Binding a basic surface on ribosomal protein L10e/L16

A surface that mixes arginines with nonpolar side chains poses a double problem: a binder must cover the nonpolar groups while leaving each nearby charge either a partner or access to water. Ribosomal protein L10e/L16 from the CS clade presents such a surface, here to a 90-residue minibinder. No affinity measurements support what follows; structures and outcomes alike are computed predictions.

Target sequence: MPRRIKFRKAHKSMGFNETICPNTRQLAFGLYGIRAMEHCRIPARTLEAARRTLRRTIKKSAMLWIRVTPNVPVTSKPAEVRMGKGKGSLDYWAAPIRPGQVLFEMDRCSRNDVLAALHSIQSKMPIKLGFLEWS

Starting binder: DDEYDEEEIKEALEALKENLEKKEKGEVSDEDLDEFLRVMDADEDEEEMVIRKFRKMSPEEAKRYLREMREAPNPEDAFYFLLWRFLAVR

In silico complex, binder last:
Amino acid sequence: MPRRIKFRKAHKSMGFNETICPNTRQLAFGLYGIRAMEHCRIPARTLEAARRTLRRTIKKSAMLWIRVTPNVPVTSKPAEVRMGKGKGSLDYWAAPIRPGQVLFEMDRCSRNDVLAALHSIQSKMPIKLGFLEWS
Amino acid sequence: DDEYDEEEIKEALEALKENLEKKEKGEVSDEDLDEFLRVMDADEDEEEMVIRKFRKMSPEEAKRYLREMREAPNPEDAFYFLLWRFLAVR
Repeated sequence: MPRRIKFRKAHKSMGFNETICPNTRQLAFGLYGIRAMEHCRIPARTLEAARRTLRRTIKKSAMLWIRVTPNVPVTSKPAEVRMGKGKGSLDYWAAPIRPGQVLFEMDRCSRNDVLAALHSIQSKMPIKLGFLEWS
Repeated sequence: DDEYDEEEIKEALEALKENLEKKEKGEVSDEDLDEFLRVMDADEDEEEMVIRKFRKMSPEEAKRYLREMREAPNPEDAFYFLLWRFLAVR
């Protein structure tokens, strides 16, 4: 099996552009969702802060589903310490996020409630968030 | 921004750990889930999701969660990790 490891142009443009909709039905549980628009690894505490904010912003009768799990360990290592080249120790857990990935789903709430919730957590998240609606 | 009480998190994790150890062995668990549910401030829907997932949990899943608790760098991250294992849906 040939191992073409060289990254010659494997990285073709992602802006392959047509009014595409490769994942037209990303919602699995609710009528509304909040998705990531950028790549990131989001720390578990950041996700929890967002969850609590969402729960407080939407009504108690609304349903909330979480579509991501912070299952990737992130290590830290002082870069300037070359002599003791030990591995960094585990620092925190994070969720690996891709553009378009659904983070949260909601139901039994209005569209405007979800938009308000998105705006309230946007400042807590390290990436831009997008709105999804079942169509 | 709400912060969890570190001592409450440790208590919740110890109770949950005992239940996970029983699940790993295939024994009947008594649901010290009340402490975990209280500390995570679960609403009624979240409570039902957590309980249902715990009751359906296999011994292999329990073993994996226990390993992940041991590997966590601190009690808060262990708590956040478990919280999402119970609340996240596929």

In the starting model, binder helix 5 lays Y80, F81, L83, W84 and L87 across a target helix and the adjoining strands and loop. Binder V89 pairs its backbone with target I66, while binder E46 forms salt bridges with target R51 and R55. Each step mutates the parent, the best design so far, and is judged against it.

Step 1. E71G gives a poorer predicted binder. In the parent, E71 of helix 4 only grazes target L90, yet the variant cannot be placed reliably on the target. So faint a contact does not explain the result, although glycine may loosen the helix. The parent stands.

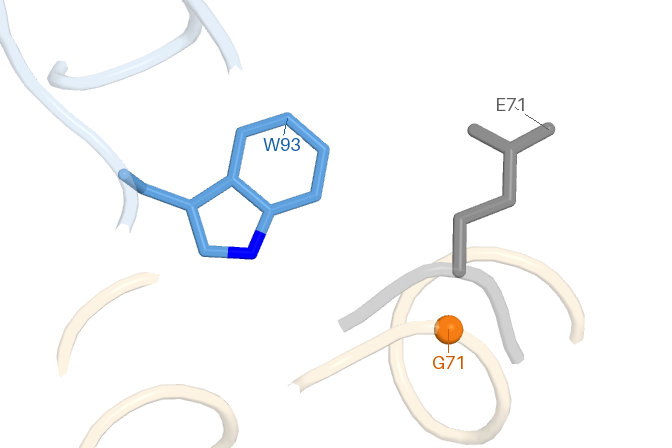
E71G near target W93, with the old side chain in gray, the new one in orange and the target in blue. Here and below, any dashes link polar atoms that lie close in one sampled model; the discussion ignores those that don't recur across predictions.

Step 2. With V89E, the design is a poorer predicted binder. V89, in the binder's terminal loop, rests against target F29 and W65 beside its backbone hydrogen bond to target I66. The variant has no dependable binding mode, plausibly because a carboxylate is costly to withdraw from water into this aromatic patch. Valine stays.

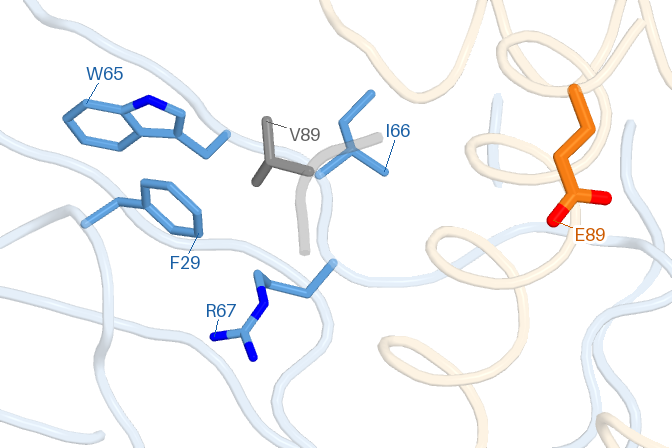
V89E laid onto the parent's pose, with target F29, W65, I66 and R67.

Step 3. L83D+L87V is a poorer predicted binder and is dropped. Both helix 5 leucines lie against target R51, and L87 also reaches target I66. After mutation, the binder's placement is uncertain. Both replacements shorten the nonpolar reach of the helix, which may matter, but their effects cannot be separated.

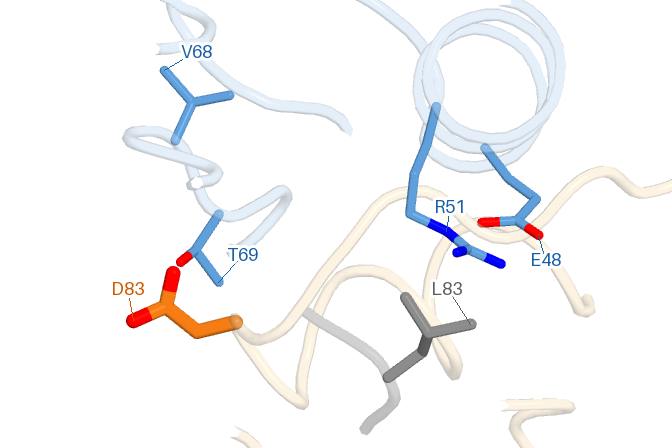
L83D laid onto the parent's pose, with target E48, R51, V68 and T69.

Step 4. The D43F variant is a poorer predicted binder. Binder D43 sits in a loop at the fringe of target R55, and with phenylalanine there no convincing complex emerges. Losing a negative charge near the arginines, or changing the loop's shape, could be responsible; the slight contact settles neither possibility. D43 is retained.

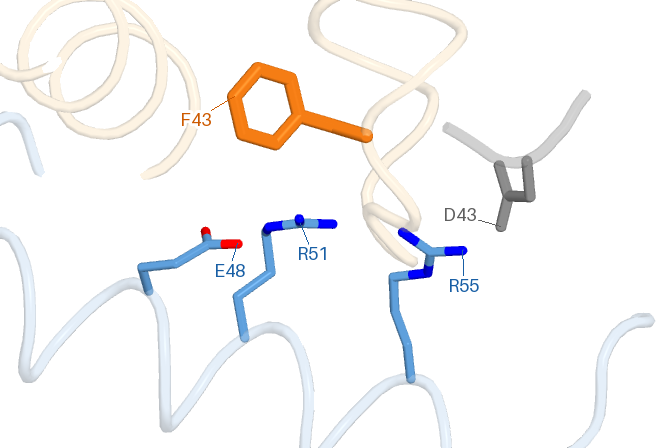
D43F laid onto the parent's pose, with target E48, R51 and R55.

Step 5. E46W makes a poorer predicted binder. From binder helix 3, E46 pairs with target R51 and R55, which lie a helical turn apart. Tryptophan can stack against arginine but cannot balance its charge, and the variant finds no reliable orientation. Loss of the salt bridges is the likely cause, and the parent is kept.

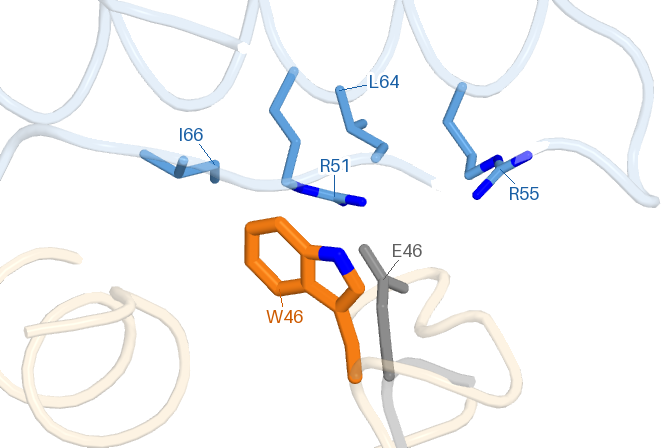
E46W with target R51, R55, L64 and I66.

Step 6. E44D+D77E yields a better predicted binder, and both mutations carry forward. Binder position 44, in helix 3, has no persistent target contact in either form. Position 77, in helix 5, meets target Y92 before and after. Elsewhere, target R55 loses its backbone hydrogen bond from binder D41 and its salt bridge with binder E46. The longer glutamate might fit against the tyrosine more comfortably, but the contacts do not explain the gain, and neither mutation can be credited alone.

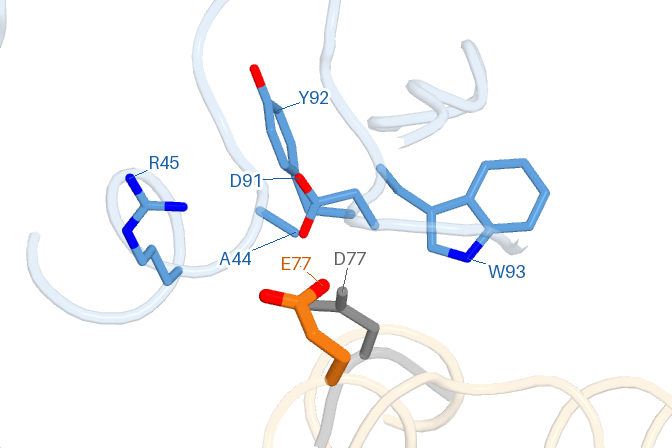
D77E with target A44, R45, D91, Y92 and W93.

Step 7. W84I is a far better predicted binder and becomes the parent. In helix 5 of the preceding design, the tryptophan covers target L47, I66 and P70. Isoleucine keeps these partners and also touches target E48. Other contacts appear around it: binder E68 with target W93, binder F81 with target P70, and binder R85 with target T69. The pattern suggests that the large indole holds the surfaces apart, whereas a compact aliphatic group fills the same patch and lets its neighbours settle.

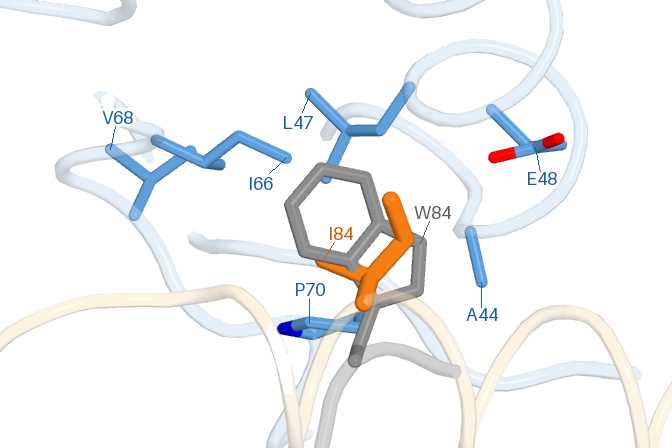
W84I with target L47, E48, I66 and P70 among the surrounding residues.

Step 8. L87Q gives a far poorer predicted binder. Binder L87 spans target R51 and I66; glutamine keeps only the arginine, and the backbone of binder M40 loses its hydrogen bond to that same residue. Glutamine is roughly the size of leucine, but its amide appears a poor substitute for hydrocarbon beside isoleucine. Leucine stays.

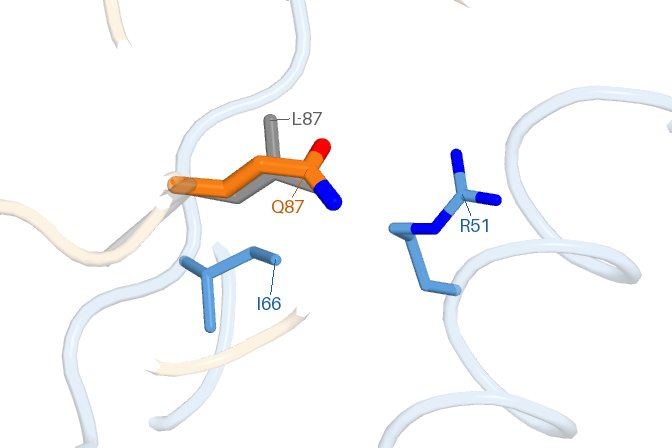
L87Q with target R51 and I66.

Step 9. With E46F, the design is a far poorer predicted binder. The parent's glutamate forms a salt bridge with target R51 and lies along target R55, while phenylalanine holds no lasting contact. The binder shifts, separating its M40, D43 and I84 from target R51, R55 and I66, respectively. As in step 5, an aromatic ring seems unable to replace a charge that helps position the binder. E46 remains.

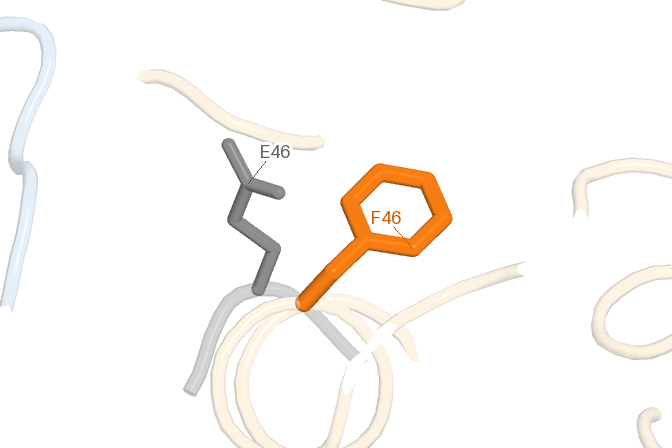
E46F with the parent laid onto the new pose and no target residue close enough to draw.

Step 10. E77V is a far poorer predicted binder and is discarded. Binder E77 leans on target Y92, whereas the valine variant has no trustworthy placement. Valine is shorter, uncharged and branched at the beta carbon, a shape that helices accommodate less well. Any of these differences could contribute.

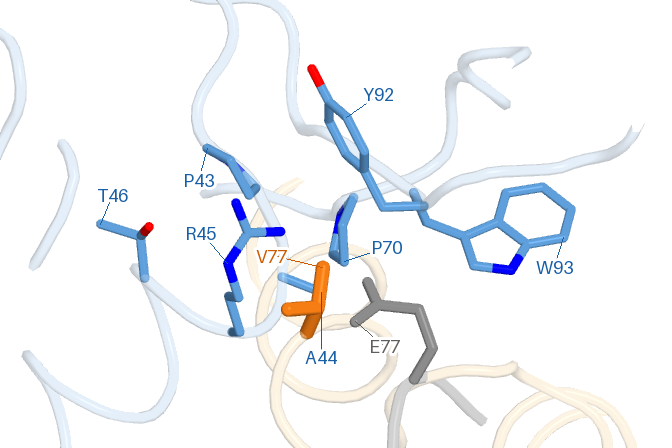
E77V laid onto the parent's pose, with target residues including A44, R45, Y92 and W93.

Step 11. E77I also produces a far poorer predicted binder, so glutamate stays. The contact with target Y92 again gives way to an uncertain complex, despite the extra carbon. Since both aspartate and glutamate support a defined interface, this position may need negative charge, perhaps because target R45 is nearby, or may tolerate beta branching badly.

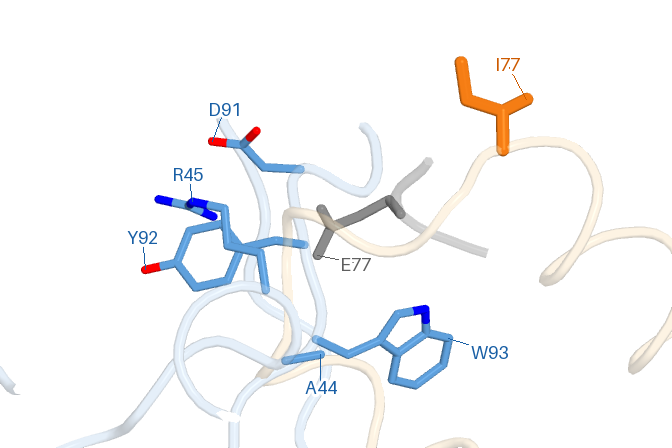
E77I with target A44, R45, D91, Y92 and W93.

Step 12. The A88R variant is a far poorer predicted binder. Just beyond binder helix 5, alanine touches target T69. Arginine reaches both target V68 and T69, but binder R85 loses target T69 and binder V89 loses target R67. A bulky cation may crowd its neighbours and be unwelcome on a basic target, even as it extends its own contacts. Alanine is retained.

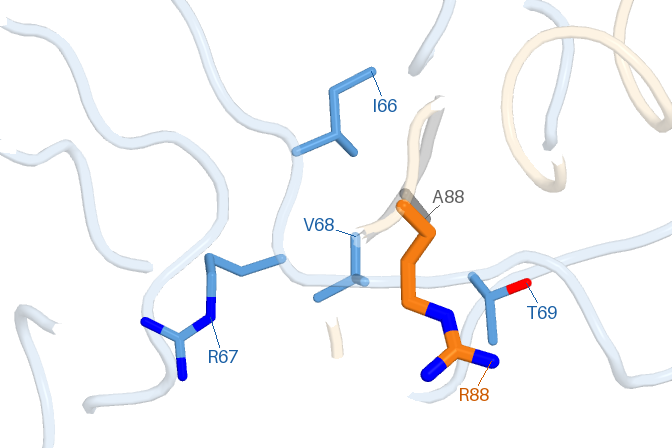
A88R with target I66, R67, V68 and T69.

Step 13. R90Q makes a better predicted binder and is carried forward. The binder's terminal arginine has no stable partner, while glutamine brushes target F29, R67 and T69. Binder V89 loses its contact with target R67, as in step 12, so that loss need not be harmful. The new contacts are light, and relief of repulsion near target R67 is a plausible source of the gain.

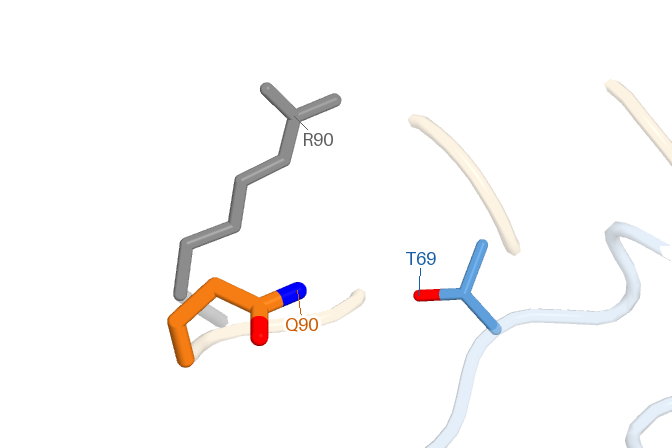
R90Q with target T69.

Step 14. M49Q gives a far poorer predicted binder. Methionine in binder helix 3 lies against target W65, a contact that glutamine does not maintain. The binder moves: its M40 and L83 part from target R51, and its E68 from target W93. A flexible, polarizable thioether suits an indole ring, whereas an amide probably prefers to remain hydrated. The parent keeps M49.

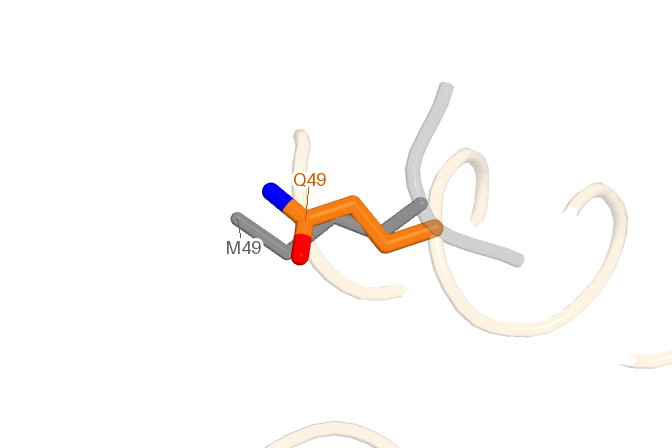
M49Q with the parent laid onto the new pose and no target residue close enough to draw.

Step 15. A42P+L87Q is a far poorer predicted binder, and neither mutation is kept. Binder loop residue 42 loses its glancing contact with target R55, and residue 87 again retains target R51 but not I66. Binder M40 and L83 also lose target R51, and binder I84 loses target I66. New contacts from binder A88 to target I66 and binder V89 to target R67 do not compensate. L87Q is damaging by itself in step 8, so the proline's share is unknown.

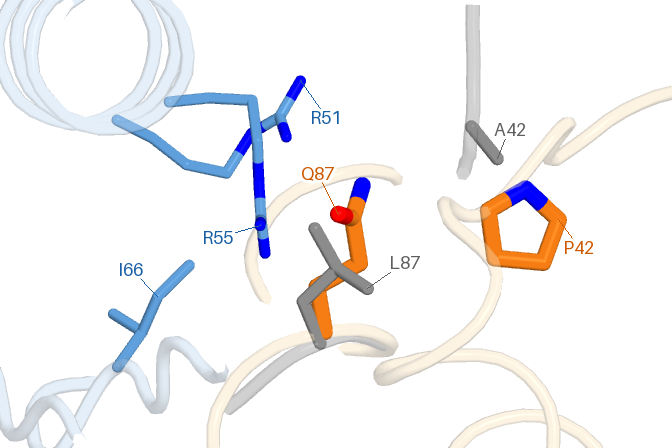
A42P+L87Q with target R51, R55 and I66.

Step 16. P75K leaves a comparable predicted binder, and the parent is unchanged. Neither proline nor lysine at this helix 5 position engages the target steadily. Added positive charge appears tolerable here, away from the contact surface.

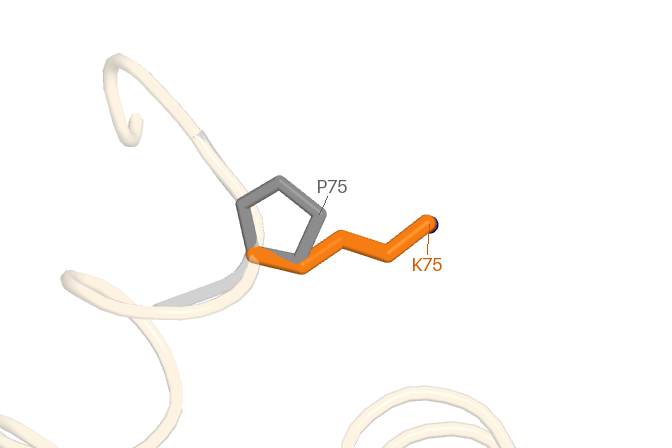
P75K, with no target residue close enough to draw.

Step 17. L87Q, now alone on the parent carrying Q90, is again a far poorer predicted binder. This time glutamine hydrogen-bonds to target R51 as well as lying against it, but still gives up target I66. Binder D2 gains a hydrogen bond to target T53 and a salt bridge to target K124, and binder E3 pairs with target R45. Meanwhile binder M40 and L83 lose target R51, and binder E68 loses target W93. The added polar links apparently cannot repay the disrupted central packing, and L87 stays.

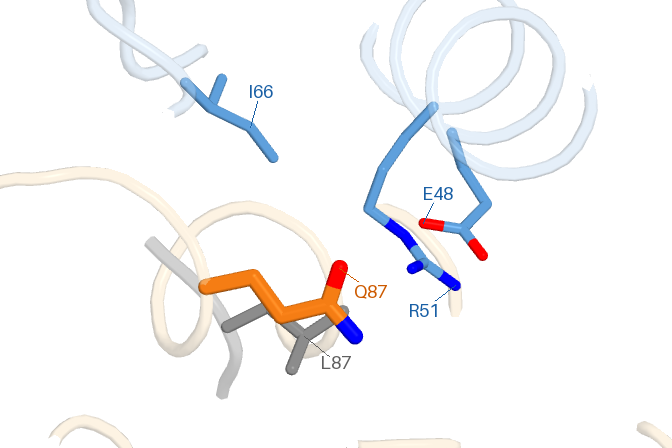
L87Q with target E48, R51 and I66.

Step 18. With E3F, the design is about as good a predicted binder as the parent, which is retained. E3, in the binder's opening loop, only skims target R52, and phenylalanine finds no regular partner. Unlike binder E46, this acid seems to contribute little.

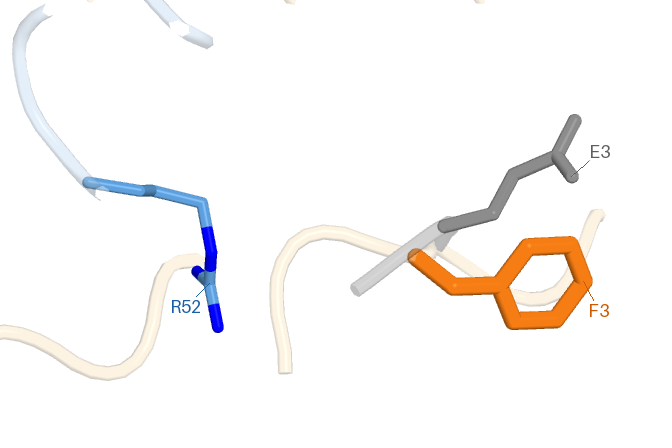
E3F with target R52.

The best design overall comes from step 13 and carries E44D+D77E+W84I+R90Q. It is a far better predicted binder than the start, with a confidently modelled interface. Its final model includes the links from binder D41 and E46 to target R55 that disappear in step 6, so individual contacts deserve cautious reading.

Final binder: DDEYDEEEIKEALEALKENLEKKEKGEVSDEDLDEFLRVMDADDDEEEMVIRKFRKMSPEEAKRYLREMREAPNPEEAFYFLLIRFLAVQ

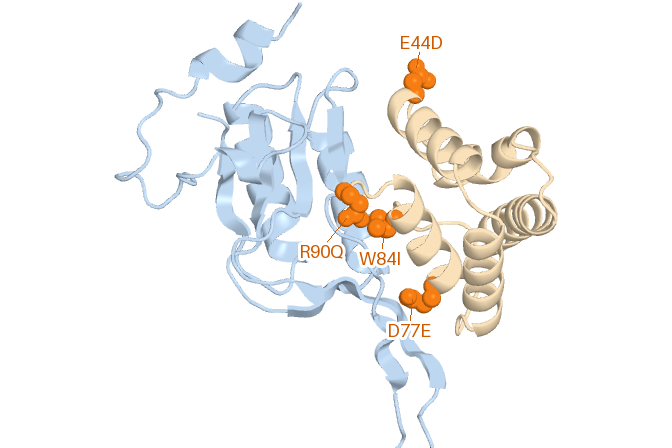
The final complex, with the target in pale blue, the binder in pale orange and the side chains that differ from the start as orange spheres.

For this target, the predictions favor a closely fitted nonpolar centre. Binder position 84 does far better with compact isoleucine than with tryptophan against target L47, I66 and P70. Binder L87 bridges target R51 and I66, binder M49 covers target W65, and binder V89 meets target F29 and W65 while pairing its backbone with the target strand. Binder Y4, Y80 and F81 also line the interface, although no step tests them.

Around that centre, the predictions favor glutamate at binder position 46, facing target R51 and R55, and an acid at binder position 77, beside target Y92. At the binder's tail, they prefer small alanine at 88 and neutral glutamine at 90 to arginine. The changes they disfavor most consistently are polar groups on the nonpolar contacts, hydrophobic replacements for those two acids, and positive charge at those tail positions.